Scientist: The target is a FlgN family protein from Desulfatibacillum, possibly just one domain of it, and the binder is a 70-residue minibinder.

Target: MKHTPNNSRCGKDLAAPSSPDEFCNLTEQKAGLLGKYSEATHEINSALDEEDFSKVPVGIKKRREVIKRVNILDKKIEQAMFVLRMDCLSEKDQERVEESIKHIEEIVSLLIADEQKCLSRVRARYDAAKSGILDMQEKRKMSRGYRFNNGPRAARFVDSQVG

Starting binder: SDKERIFYAVIILMAARFGDPELAEEYERLAKEGYDNPNFEKEADELMEKVEEKAKKRIKKSKSFKKILF

In silico complex, binder last:
Amino acid sequence: MKHTPNNSRCGKDLAAPSSPDEFCNLTEQKAGLLGKYSEATHEINSALDEEDFSKVPVGIKKRREVIKRVNILDKKIEQAMFVLRMDCLSEKDQERVEESIKHIEEIVSLLIADEQKCLSRVRARYDAAKSGILDMQEKRKMSRGYRFNNGPRAARFVDSQVG
Amino acid sequence: SDKERIFYAVIILMAARFGDPELAEEYERLAKEGYDNPNFEKEADELMEKVEEKAKKRIKKSKSFKKILF
Repeated sequence: MKHTPNNSRCGKDLAAPSSPDEFCNLTEQKAGLLGKYSEATHEINSALDEEDFSKVPVGIKKRREVIKRVNILDKKIEQAMFVLRMDCLSEKDQERVEESIKHIEEIVSLLIADEQKCLSRVRARYDAAKSGILDMQEKRKMSRGYRFNNGPRAARFVDSQVG
Repeated sequence: SDKERIFYAVIILMAARFGDPELAEEYERLAKEGYDNPNFEKEADELMEKVEEKAKKRIKKSKSFKKILF
């Protein structure tokens, strides 16, 4: 259709319709990656709650890999924003872009709050573990100490070791 | 004991959690030494404080830049 009336109601005459679509697609990919980050954080917290500490490094590795992908994606998002020419977008497309930015900022804010909670839980677990060791030493002499310095045997489970 | 294994695991996990190579090496050394190191508990406490301080700084920066830096 070549009649291109000046006030086409579709707004398809705007230059670079792919620019706002690309930016929003990239931010949706970032939101998905941040969701995977959140899942890995949940796995870490569950492992701490269940005292299955061998699973915590797995979750940390997953988080690390996600952040590498987010960093790569952030560079693409920065480039997409640079070429976006917000002043050339329709009001509808400006709103889409702004909502995508706000959505990402909200997710990041939630992840930061979760990290603060996770740090507090790690401190609480550390204090509890330290207190438990002191309590056992008070009840029983350290002279039963014979295997405390075997190093990390995270796969060694509690119920199978008999004294 | 089981509680000592938990103590070691928490120390190792804190080092791995924050991804600081120097702190991770310190945690691994300390975990291997265990109670053969007469200063084990003091060094573990000092290391926990370092980890917490770095994590709090990264969290504060993350809020400022609105990015995940931890």

Where does the binder sit?

Colleague: Its first and third helices lie against a largely helical surface that includes the target's F53, L119, V122 and Y126, while its tail reaches the target's Y37. All structures and binding effects here are computed predictions, not laboratory measurements.

Scientist: Does E4M+I6Y+M14F+A31V improve binding?

Colleague: No, it is predicted to be a large regression, with no reliable pose. In the first helix, M14 originally rests on the target's V122, and E4 on its I133. A rigid ring at 14 may fit poorly, but the substitutions can't be judged separately.

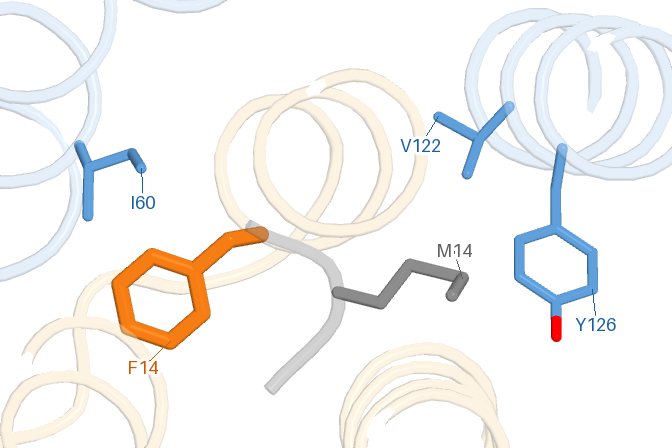
M14F near the target's I60, V122 and Y126, with the old side chain gray, the new one orange and target residues blue. Throughout, dashed lines are the polar contacts of just the one model drawn; the discussion ignores those that don't recur across predictions.

Scientist: Is A16G+R17L+E41Q+M48D worse than the baseline?

Colleague: Yes, it is predicted to be worse, and it docks differently. Leucine at 17 gives up the salt bridge to the target's E115. Aspartate at 48 bridges to the target's K130 but leaves V122 and R123, perhaps a poor trade for methionine's nonpolar packing.

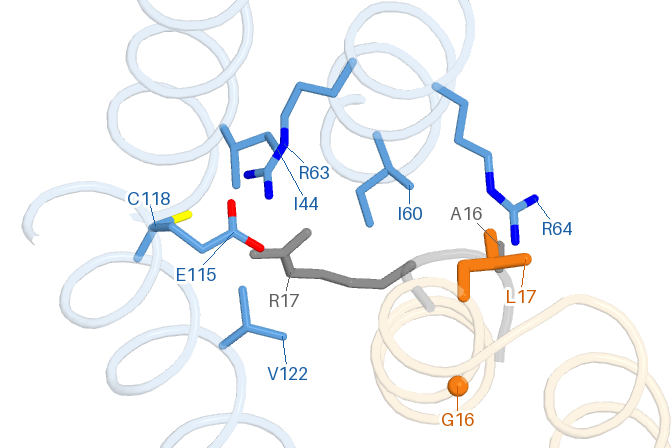
R17L and A16G, with the target's I60, R63, R64, E115 and C118.

Scientist: Is S1H+E4K+Y35R+E52M a weaker or stronger partner?

Colleague: Apparently neither in the model, so the baseline stays. Methionine at 52, in the third helix, still touches the target's L119 and R123 but cannot form glutamate's salt bridge. The binder's E49 pairs with R123 instead, which may compensate.

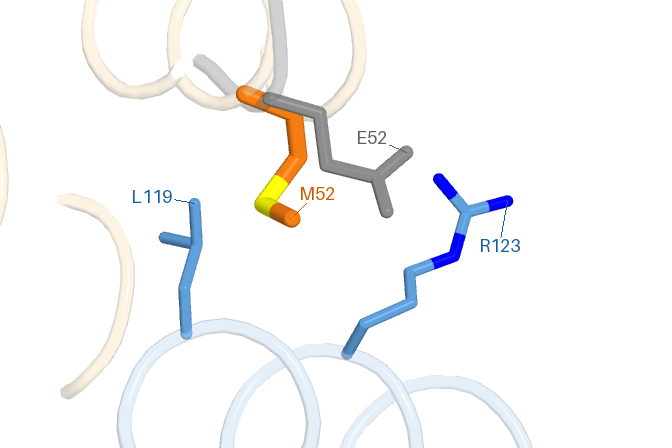
E52M beside the target's L119 and R123.

Scientist: Could K3D+I6M+M48F+L69F cost the binder some grip?

Colleague: No, the predicted grip tightens, and this becomes the baseline. Phenylalanine at 48 meets the target's V122, R123 and Y126 as methionine does, and its flat ring may fill that space better. Position 3 also gains contact with the target's M136, so the credit can't be assigned.

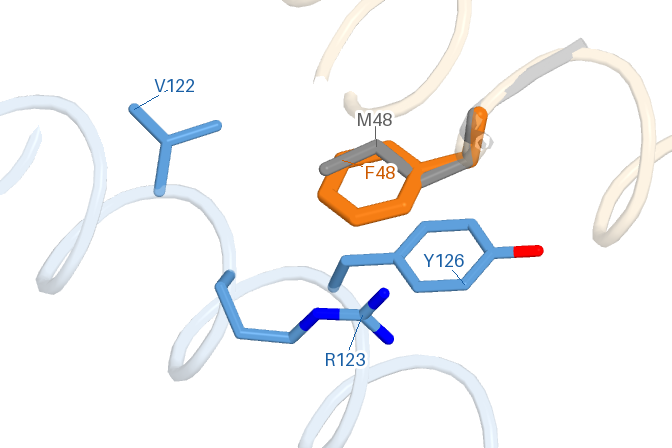
M48F against the target's V122, R123 and Y126.

Scientist: Does A16T+F18R+A44L+I68L retain less affinity?

Colleague: Yes, far less is predicted, and no dependable complex emerges. The baseline's F18 lies on the target's C118, L119 and V122, a nonpolar patch probably ill suited to arginine. I68L also reshapes a tail residue that touches the target's Y37, I67 and L111.

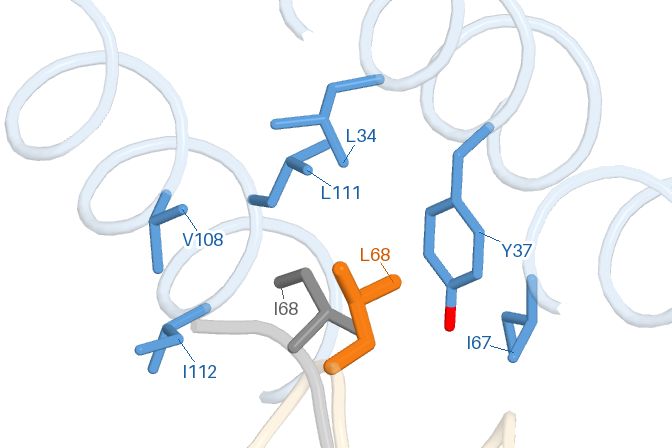
I68L among the target's Y37, I67, V108, L111 and I112.

Scientist: Should L13I+E49L+K66Y+I68E go forward?

Colleague: No, it seems to undermine modelled binding severely, leaving the pose uncertain. I68E puts a charge where the tail meets hydrophobic side chains, which is usually costly. K66Y also removes a salt bridge to the target's E105, though that loss isn't shown to matter.

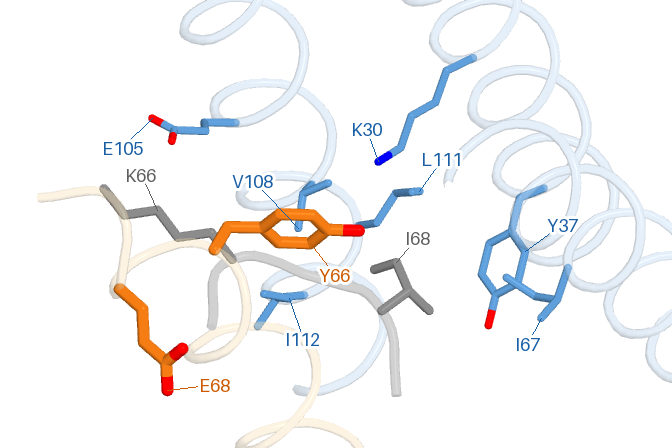
K66Y and I68E laid onto the earlier pose, near the target's Y37, I67, E105 and L111.

Scientist: Is V10I+E41G+E52Q+F70Y an improvement?

Colleague: No, a large predicted regression, without a trustworthy pose. F70 ends the tail against the target's Y37, I112 and E115, where an added hydroxyl may not fit. E52Q also removes the charge paired with the target's R123, and glycine at 41 could destabilize the third helix.

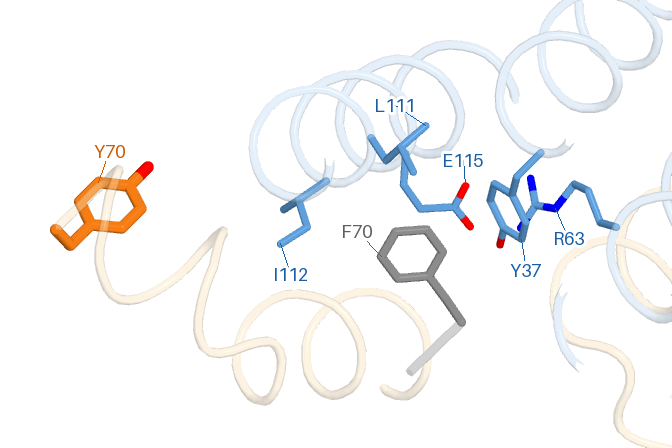
F70Y laid onto the earlier pose, near the target's Y37, I112 and E115.

Scientist: Does F7I+L13Y+D36R+F65Y bind worse than the baseline?

Colleague: No, it is predicted to bind better and becomes the new baseline. Leucine at 13 touches the target's F53, whereas tyrosine reaches L48, C118 and V122, plausibly filling space between the target's helices. Isoleucine at 7 adds contact with the target's Y126. Positions 36 and 65 make no lasting contact.

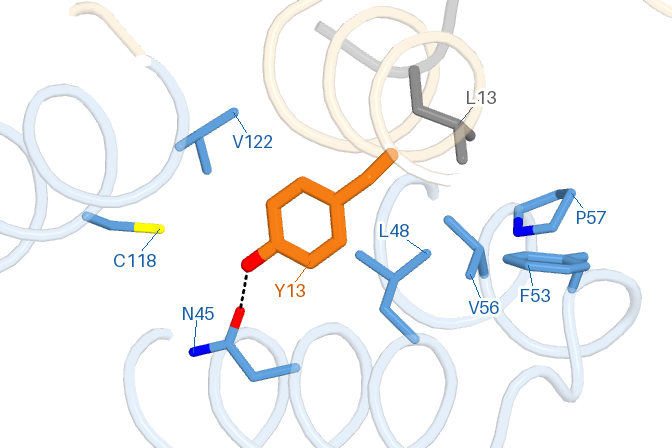
L13Y with the target's L48, F53, V56, C118 and V122.

Scientist: Does R5E alone make a weaker or stronger partner?

Colleague: Much weaker, the prediction suggests, with no credible pose. R5, in the first helix, only grazes the target's E51, so packing doesn't explain it. Reversing the charge may turn attraction to that glutamate into repulsion.

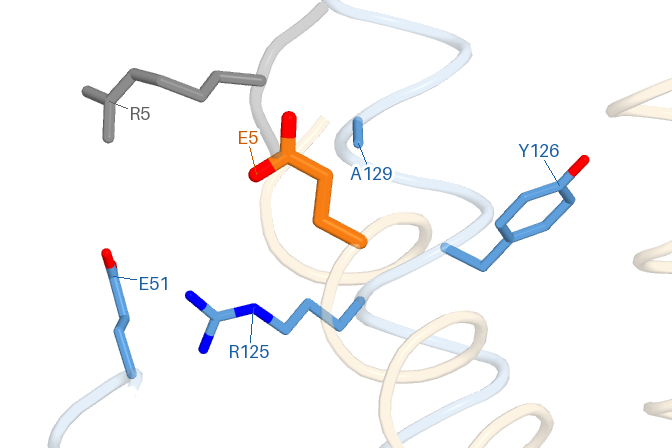
R5E laid onto the earlier pose, near the target's E51, R125 and A129.

Scientist: Could S64P loosen the grip?

Colleague: Yes, the predicted grip loosens sharply and the pose becomes unreliable. S64 has no steady contact to lose, but it sits late in the third helix. Proline lacks the backbone hydrogen a helix needs, so it may distort that turn and misdirect the tail.

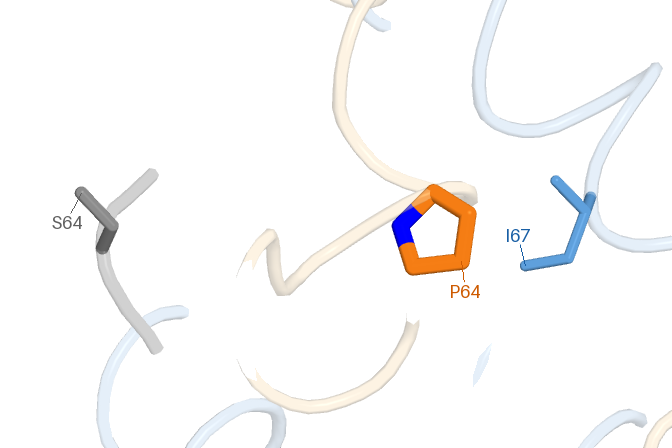
S64P laid onto the earlier pose, near the target's I67.

Scientist: Does D3V+F18H+F48W+S62V keep less affinity than the baseline?

Colleague: Yes, much less is predicted, and the binder shifts. Histidine at 18 loses phenylalanine's contacts with the target's E115, C118 and L119. Tryptophan at 48 touches the target's L119 in place of V122 and may be too bulky, while valine at 3 leaves the target's G132.

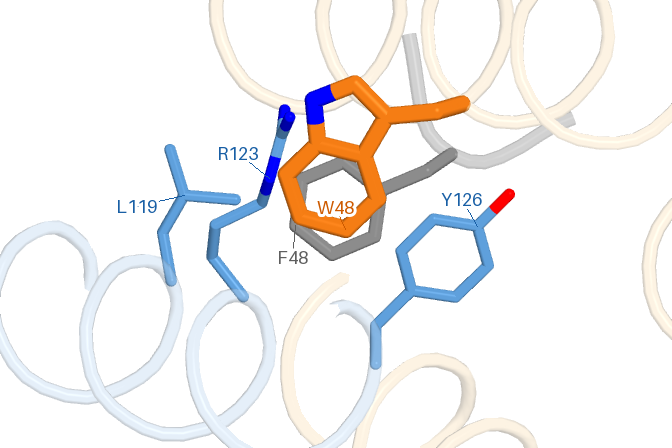
F48W, with the old binder laid onto the new pose, beside the target's L119, R123 and Y126.

Scientist: Is A16I+A44V+E52L+F70W worth carrying forward?

Colleague: No, predicted binding suffers badly. Tryptophan at 70 stays on the target's Y37 and reaches I67, but loses the backbone hydrogen bond to Y37 and the contacts with I112 and E115. The larger ring may unseat the tail. Leucine at 52 also forfeits the bridge to the target's R123.

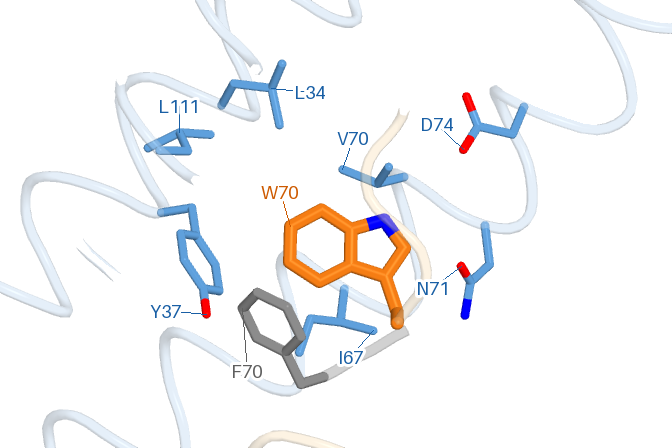
F70W near the target's L34, Y37, I67 and L111.

Scientist: Does V10A+P21D+F48V+K63R represent an improvement?

Colleague: No, the model shows a major regression and cannot settle on a pose. The baseline's V10 and F48 both press on the target's Y126 from different helices. Shrinking them together could leave a gap around that ring.

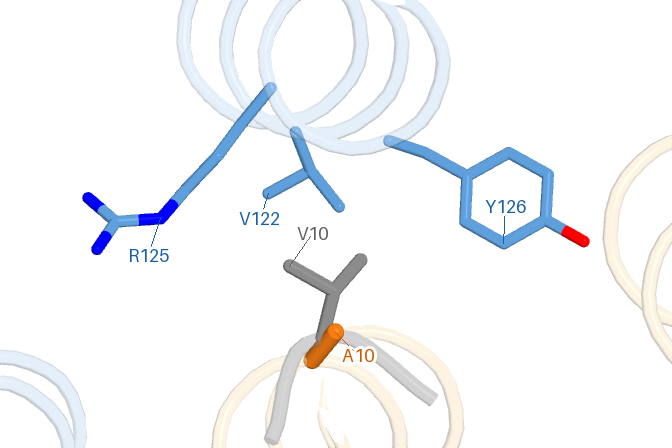
V10A laid onto the earlier pose, near the target's V122, R125 and Y126.

Scientist: Is Y13L by itself worse than the baseline?

Colleague: Yes, predicted binding is worse. The restored leucine has no steady contact, whereas tyrosine reaches the target's L48, C118 and V122. This round isolates position 13 and suggests that tyrosine's reach contributes to the earlier gain.

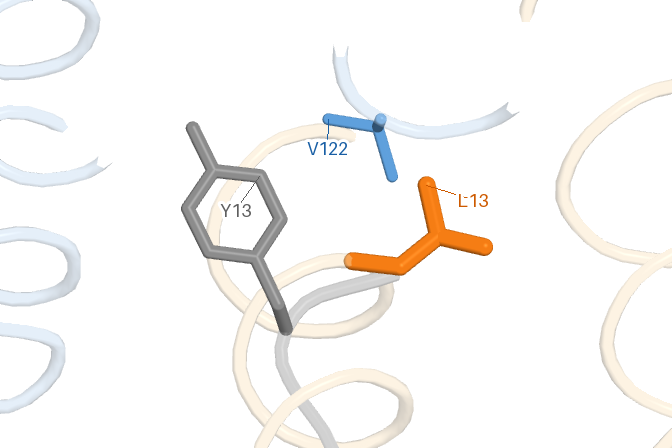
Y13L, with the old binder laid onto the new pose, near the target's V122.

Scientist: Is R17Y+F18Y+G19Y+I68L weaker or stronger?

Colleague: Far weaker, as modelled. Tyrosine at 17 touches a broad patch, including the target's T41, I44 and I60, but gives up the E115 salt bridge. Tyrosine at 18 trades its packing for a hydrogen bond to the target's backbone, and the binder's F70 loses its own to Y37. The added contacts apparently don't repay those losses.

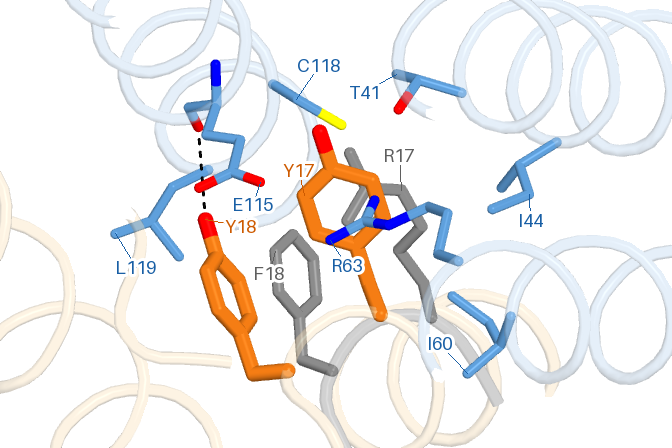
R17Y and F18Y among the target's I44, I60, R63, E115 and L119.

Scientist: Could M6I+Y13V+G19E+E41Y cost some grip?

Colleague: Yes, a great deal in the prediction, and the pose moves. Valine at 13 merely brushes the target's V56 and V122, consistent with a need for reach there. Tyrosine at 41 gains the target's K130, I133 and L134, but the start of the first helix loses contacts in that region.

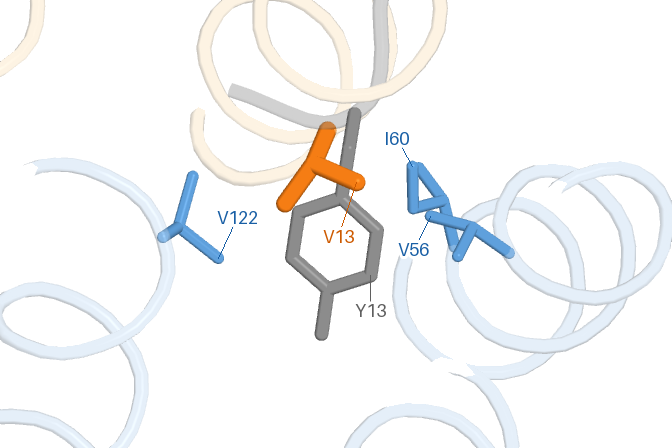
Y13V, with the old binder laid onto the new pose, near the target's V56, I60 and V122.

Scientist: Does G19A+D20N+E49A+I68F hold less affinity?

Colleague: Yes, far less is expected. Phenylalanine at 68 picks up the target's V108, I112 and E115 while leaving I67. The binder shifts, and its first helix loses contacts with the target's Y126, A129 and I133. Extra bulk in the tail may be responsible, though the altered loop at 19 and 20 could be too.

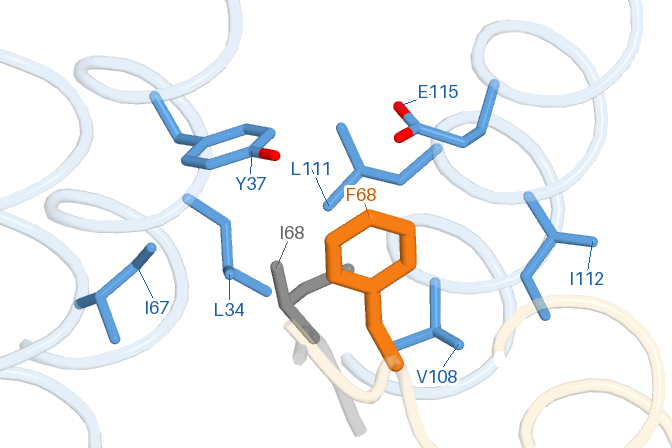
I68F among the target's Y37, V108, L111, I112 and E115.

Scientist: Should we adopt I12Q+Y13E+R17S+A55I?

Colleague: No, it seems very damaging to predicted binding, with no convincing pose. I12 normally lies on the target's F53, and Y13 on nearby nonpolar residues, so glutamine and glutamate probably suit them poorly. Serine at 17 also cannot form the salt bridge to the target's E115.

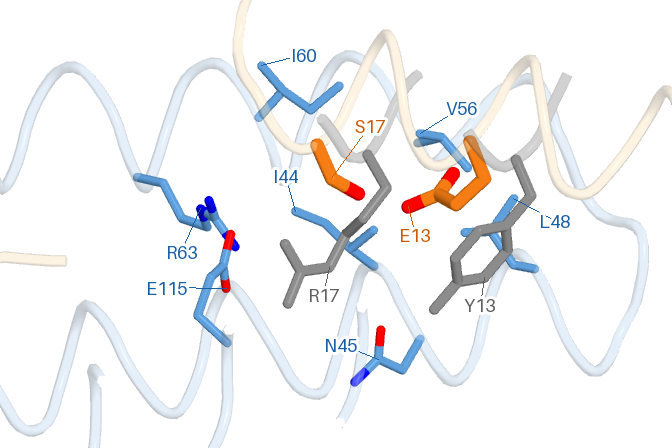
Y13E and R17S laid onto the earlier pose, near the target's I44, L48, R63 and E115.

Scientist: Does K66G improve binding?

Colleague: Yes, an improvement is predicted, and it is kept. The lysine's contact with the target's E105 disappears, and glycine only skims V108. Farther away, the binder's Y13 gains a hydrogen bond to the backbone of the target's I44 and contact with A47. Local contacts don't explain the gain, but a more flexible tail might let the helices seat better.

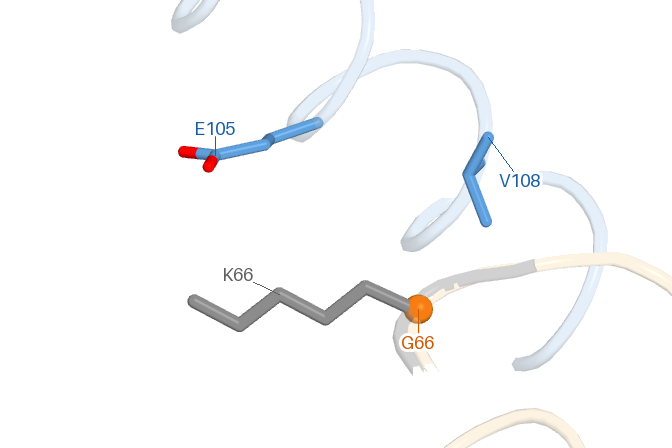
K66G near the target's E105 and V108.

Scientist: Which design is best overall?

Colleague: That one, carrying K3D+I6M+F7I+L13Y+D36R+M48F+F65Y+K66G+L69F. It is predicted to bind far better than the start, with a confidently modelled interface.

Final binder: SDDERMIYAVIIYMAARFGDPELAEEYERLAKEGYRNPNFEKEADELFEKVEEKAKKRIKKSKSYGKIFF

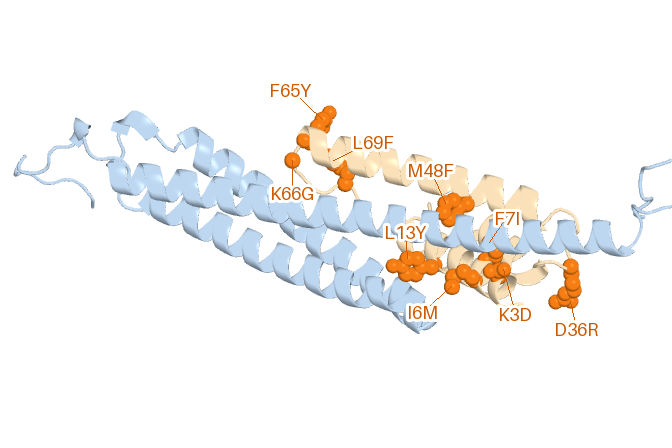
The final complex, with the target pale blue, the binder pale orange and side chains that differ from the start as orange spheres.

Scientist: So what does this target want from a binder?

Colleague: The predictions favor a nonpolar core with paired charges around it. Single substitutions give the clearest evidence: tyrosine at binder position 13, reaching between the target's L48 and V122, arginine rather than glutamate at 5, facing its E51, glycine over lysine at 66, and no proline at 64.

The rest is less certain because it comes from combined substitutions. The favored design surrounds the target's Y126 with I7, V10 and F48, covers its L119 with M14 and F18, and sets I68 and F70 against its Y37. The binder's R17, D45 and E52 pair with the target's E115, K130 and R123, although the last bridge looks replaceable. The predictions argue against putting charges into the nonpolar contacts, shrinking the side chains at 10, 13 or 48, and adding bulk at 68 or 70, even when it brings new contacts.